Mutating a minibinder against Pcc1

The target was the transcription factor Pcc1 from Bacillariophycidae.

Target sequence: MSNKDNDQATDAYPYACDVKIAFPTATTADIALKVMQVDEEIGNRVRKTLSIDAADPKCLNVAFEAIDAKSLRVSVSSFYDFLVVSLKCFQEFDEEGTTTGA

Starting binder sequence: MSKETFEEMLKELLEAMNEVLDEIVEKVENDDDSEEDIEEIKKLLKEFNEKFTKIINAWLSEQ

Co-folded model of the target and the binder:
């Protein structure tokens, strides 16, 4: 029996939030999904789950789950920073008239 | 708008988000009543994300 000192109901990730980001096209949402999945969660402090919304293929759903508030804050900030960088790269590549084949 | 202008708007928005989140993290770490603080975090992130989404859609639509 794996015994913990925690005698209350425990959630492994008590700090949770989710965001939905709408893109102009489903193609852009799919590219963002694939690029952002490269940034896997670091250790076990945060679990980040990315998916395309089932009802709207232009929307990227991101669920953040963290063991503490600081980890949640860092993960959210990193996600948006990385997303901005990724969009800049996508614009630069698209300007050259080539879309990325993954 | 220029690419540089959208980046500045996003940077300022991210800085504002980080300031609010840092304040809430400090409250949670001091063992204050944190359940309502978690819900406030969710609400603020939703508001931030709405602004972020508008900016990136304007940015991407300029191309």

All structures and binding effects were computed and scored in silico, not measured.

1. The first variant changed D to N at position 22 and V to F at 25 in the binder's first helix, and L to F at 60 in its second. Predicted affinity was far lower, so the starting design remained the reference. D22 had formed a salt bridge with target R73, V25 had touched target A69, K70 and R73, and L60 had met target P24, L87 and Q91. The variant could not be placed reliably, so lost charge and added bulk were only possible causes.

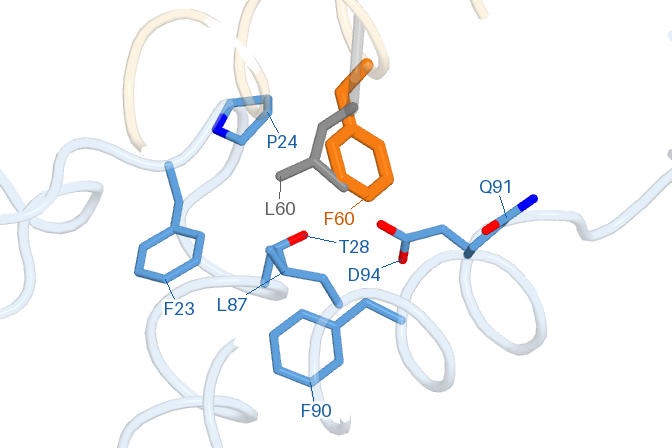
L to F at position 60, old side chain gray and new orange, with target residues including P24, L87 and Q91 in blue. Throughout, dashed lines are the polar contacts of just the one model drawn; a bond that most other predictions lack is treated as absent in the text.

2. M to P at position 1, at the chain's start, and L to I at 45, in the second helix, were together predicted to boost binding. Position 1 made no lasting contact either way. The branched I45 kept target C17 and V76 and added L72, suggesting a better hydrophobic fit, although neither mutation was tested alone. This variant became the reference.

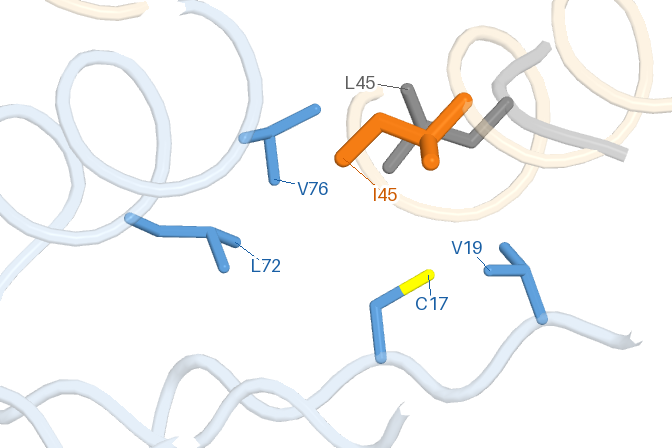
L to I at position 45, with target C17, V19, L72 and V76.

3. Combining V to I at position 25, I to L at 38 and W to Y at 59 left predicted affinity about the same. Both aliphatic replacements kept their target partners: A69, K70 and R73 for position 25, and Y15 for position 38 in the second helix. The smaller Y59 retained target L87 and Q91 but lost K88. The reference stood.

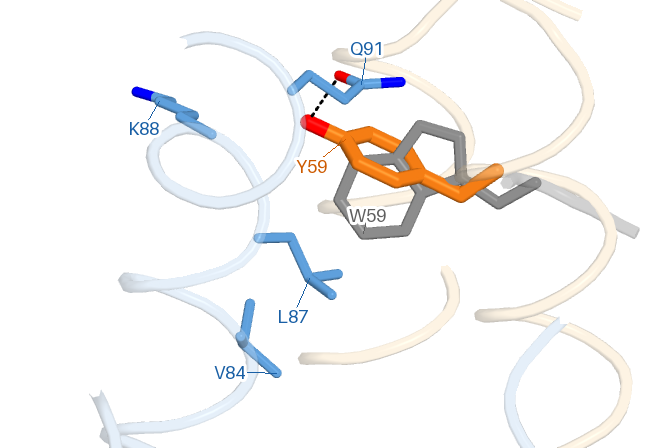
W to Y at position 59, with target V84, L87, K88 and Q91.

4. Alone, W to Y at position 59, late in the second helix, was level with the reference by the score and was not kept. Tryptophan had touched target L87 and K88 and hydrogen-bonded to Q91, whereas tyrosine met only L87. Binder E7 also lost its salt bridge to target K88, so these extra contacts appeared dispensable.

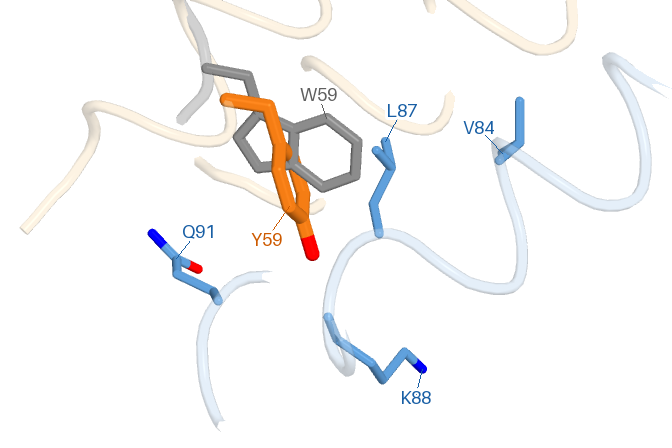
Target V84, L87, K88 and Q91 around W to Y at position 59.

5. L to M at position 10, in the first helix, was predicted to diminish binding and was dropped. Both side chains met target V84, but nearby binder L14 lost target Y80 and D81. Flexible methionine may have supported this stretch less well than branched leucine.

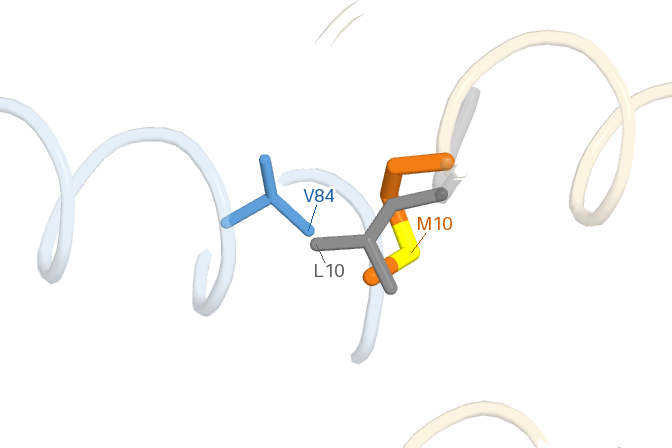
L to M at position 10, beside target V84.

6. With L to F at position 14, K to A at 42 and I to Q at 56, the design was far inferior by the score. In the reference, L14 had lain against target Y80 and D81, K42 against target C17, and I56 against target F23 and L87. Polar glutamine may have suited that last, hydrophobic patch poorly, but no trustworthy model of the complex emerged to show what happened.

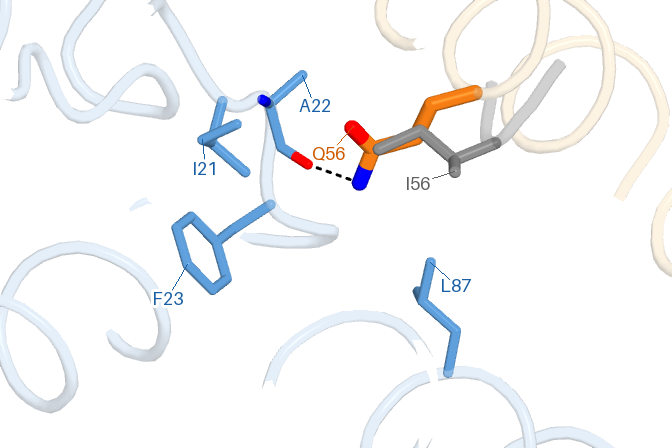
I to Q at position 56, with target I21, A22, F23 and L87.

7. The next variant carried N to L at position 18, S to P at 34 and W to Y at 59. Its predicted affinity was higher, making it the reference. In the first helix, L18 traded a hydrogen bond to target S77 for nonpolar contact while staying against target R73. P34 grazed target Y15 and may have stiffened the loop between the helices. Y59 again met only target L87, and its earlier neutrality pointed toward the other two mutations.

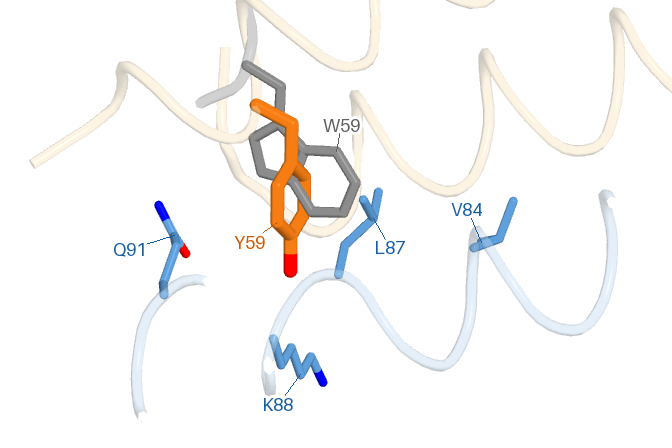
W to Y at position 59, near target V84, L87, K88 and Q91.

8. Changing L to R at position 18 lowered predicted affinity. Arginine hydrogen-bonded to target S77 but gave up leucine's packing against R73 and S77. The site seemed to prefer a nonpolar surface, and a positive charge near target R73 may have added repulsion.

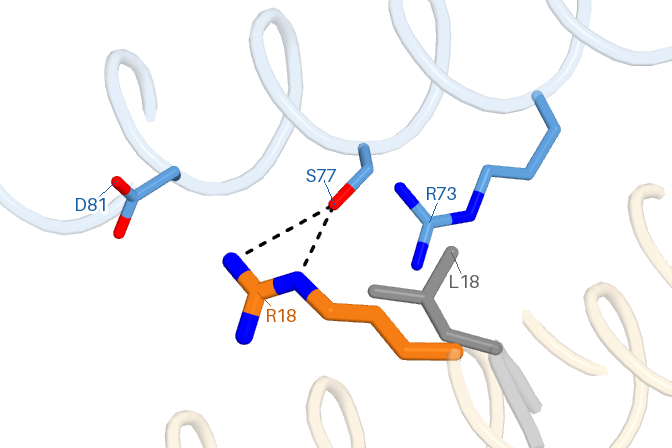
L to R at position 18, with target R73, S77 and D81.

9. L to F at position 14, in the first helix, was inferior by the score. The ring kept target Y80 and D81 and added V84, but binder L18, one turn away, lost target R73 and S77. The larger side chain probably gained its contact at its neighbour's expense.

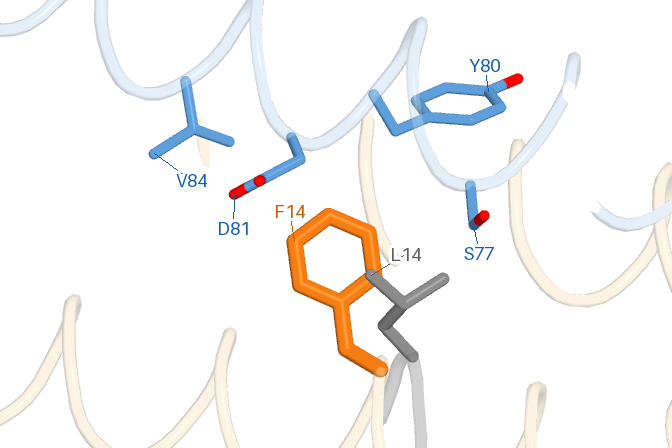
L to F at position 14, with target S77, Y80, D81 and V84.

10. Pairing I to L at position 38 with T to N at 53 was predicted to leave binding essentially unchanged, and neither was kept. L38 still met target Y15. Where threonine had touched only target A22, N53 also reached I21 and hydrogen-bonded to the backbone of K20 and A22. The cost of taking these polar groups out of water may have offset the new bonds.

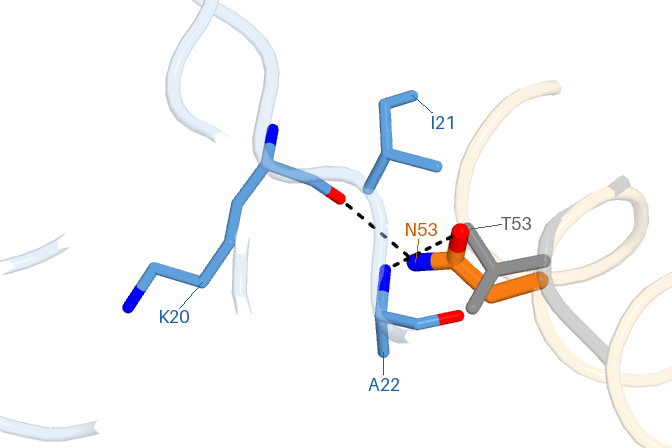
T to N at position 53, beside target K20, I21 and A22.

11. L to N at position 18 with N to M at 57 gave lower predicted affinity. N18 regained the hydrogen bond to target S77 but lost leucine's packing. In the second helix, M57 lay against target A22, F23 and P24 without asparagine's hydrogen bond to the A22 backbone. Either loss could have been responsible.

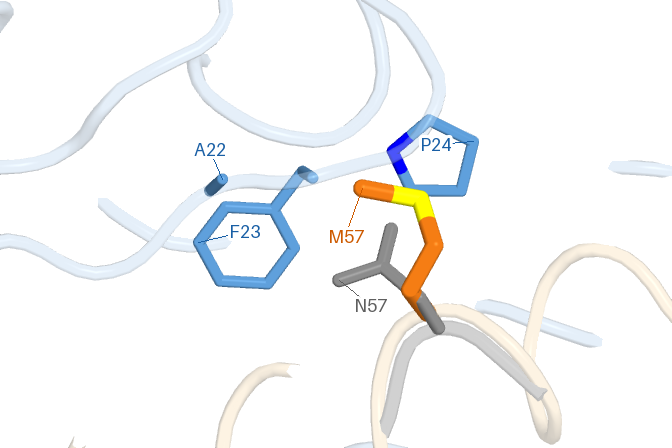
N to M at position 57, with target A22, F23 and P24.

12. Together, E to W at position 7, I to V at 38 and N to F at 57 were predicted to diminish binding sharply. In the first helix, W7 replaced a salt bridge to target K88 with packing against V84, L87 and K88, while binder L10, I56 and Y59 lost contacts along that target helix, possibly through crowding. V38 kept target Y15, and F57 forfeited the hydrogen bond to target A22.

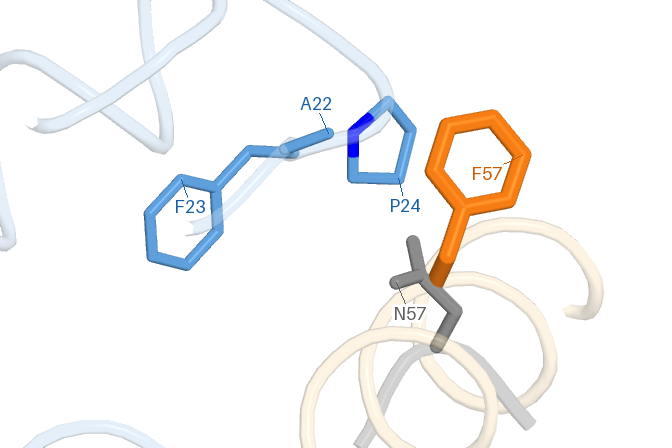
N to F at position 57, with target A22, F23 and P24.

13. E to I at position 62, in the binder's tail, was superior by the score and became the reference. Both residues made the same backbone hydrogen bond to target Q91, so the contacts did not explain the gain.

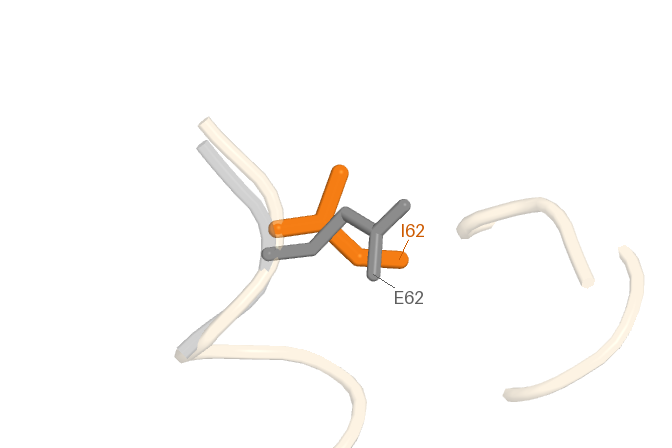
E to I at position 62, with no target residue near enough to draw.

14. Mutating E to R at position 15, V to L at 28 and E to K at 35 made little difference to predicted affinity, and the reference stayed. Neither charge reversal lay at a position that steadily touched the target. L28, late in the first helix, kept target Y15 but lost A69.

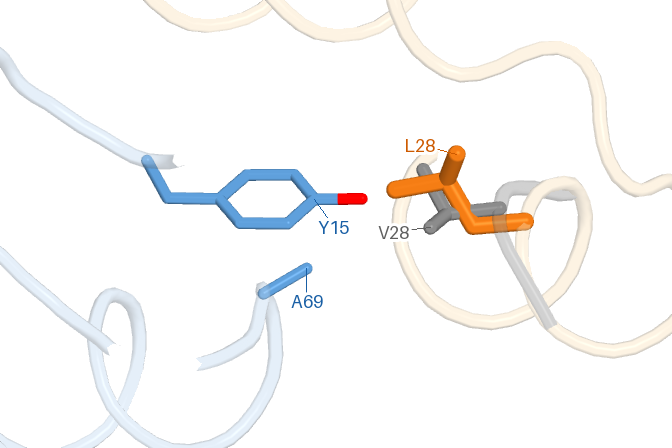
V to L at position 28, with target Y15 and A69.

15. L to N at position 18 and N to M at 57, now tried on the reference carrying I62, were far inferior by the score. N18 touched target R73 and hydrogen-bonded to S77, while M57 again exchanged the bond to the target A22 backbone for nonpolar contacts. The contacts gave no clear reason for the steeper drop this time.

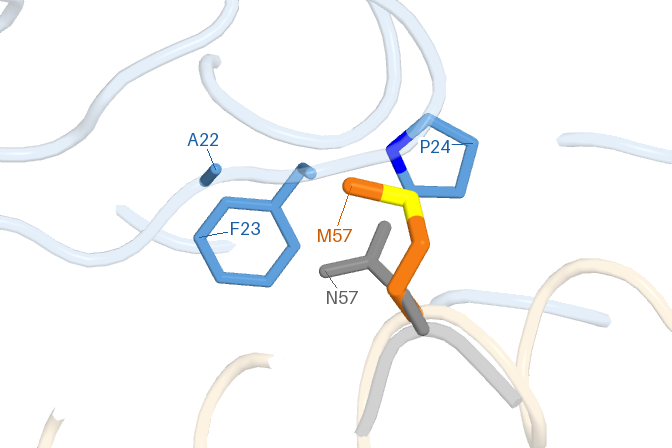
Target A22, F23 and P24 around N to M at position 57.

16. A variant with V to T at position 25, I to L at 38 and F to R at 48 had much lower predicted affinity. T25 kept target A69 and K70 but lost R73, and L38 stayed on target Y15. In the second helix, F48 had rested against target Y80, whereas R48 found no stable partner, and binder F52 lost target L83 and V84. Placing a charge in this aromatic cluster was a plausible cause, though it was not isolated.

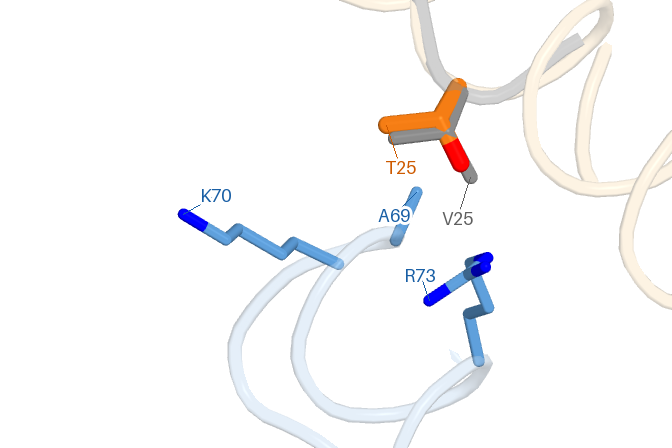
V to T at position 25, with target A69, K70 and R73.

17. L to N at position 18 plus I to L at 38 was predicted to diminish binding. N18 kept target R73 but again swapped packing against S77 for a hydrogen bond, while L38 kept target Y15. Since L38 had appeared in two neutral variants, losing L18 was the likelier cause. The larger drop in variant 15 suggested that M57 carried its own penalty.

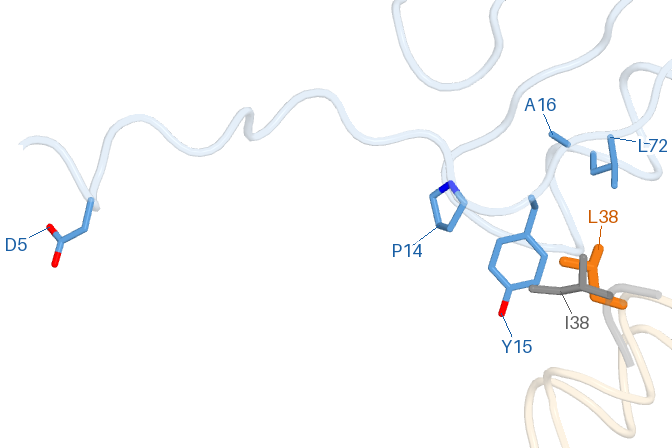
I to L at position 38, with target residues including P14, Y15 and L72.

The best design was variant 13, with far higher predicted affinity than the start. It carried P1, L18, P34, I45, Y59 and I62.

Final binder sequence: PSKETFEEMLKELLEAMLEVLDEIVEKVENDDDPEEDIEEIKKLIKEFNEKFTKIINAYLSIQ

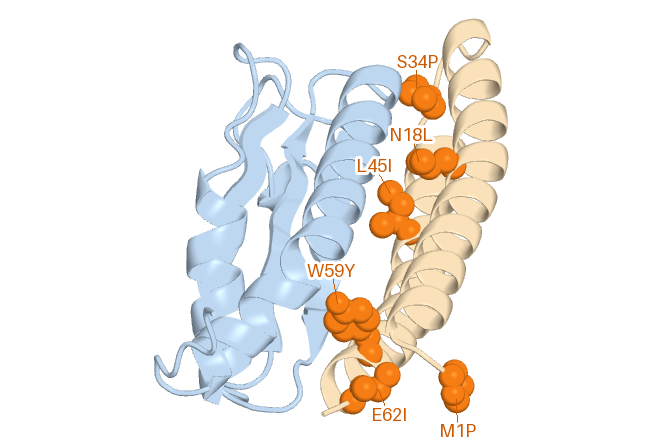
The final complex, with the target pale blue, the binder pale orange and side chains that differ from the start as orange spheres.

The predictions favored a largely hydrophobic face across both binder helices. On the first, leucines at 10, 14 and 18 covered the target helix from R73 to V84, and V25 met target A69, K70 and R73, while acidic D22 and E29 paired with target R73 and K70. On the second, aromatic F48 and F52 met target Y80, and aliphatic residues at 38, 45, 56 and 60 covered target Y15, C17, F23, P24 and L87. Polar side chains suited the edge of the target's strand, where binder N49 and N57 bonded to the backbone of target K20 and A22. Position 59 accepted W or Y, and position 62 favored I over E for unclear reasons.

The predictions argued against methionine at 10, phenylalanine at 14 and polar or positive residues at 18. Less certainly, because the mutations came in groups, they also disfavored a charge at 48, a polar residue at 56, aromatic bulk at 7, 25 or 60, and giving up the salt bridge at 22 or the hydrogen bond at 57.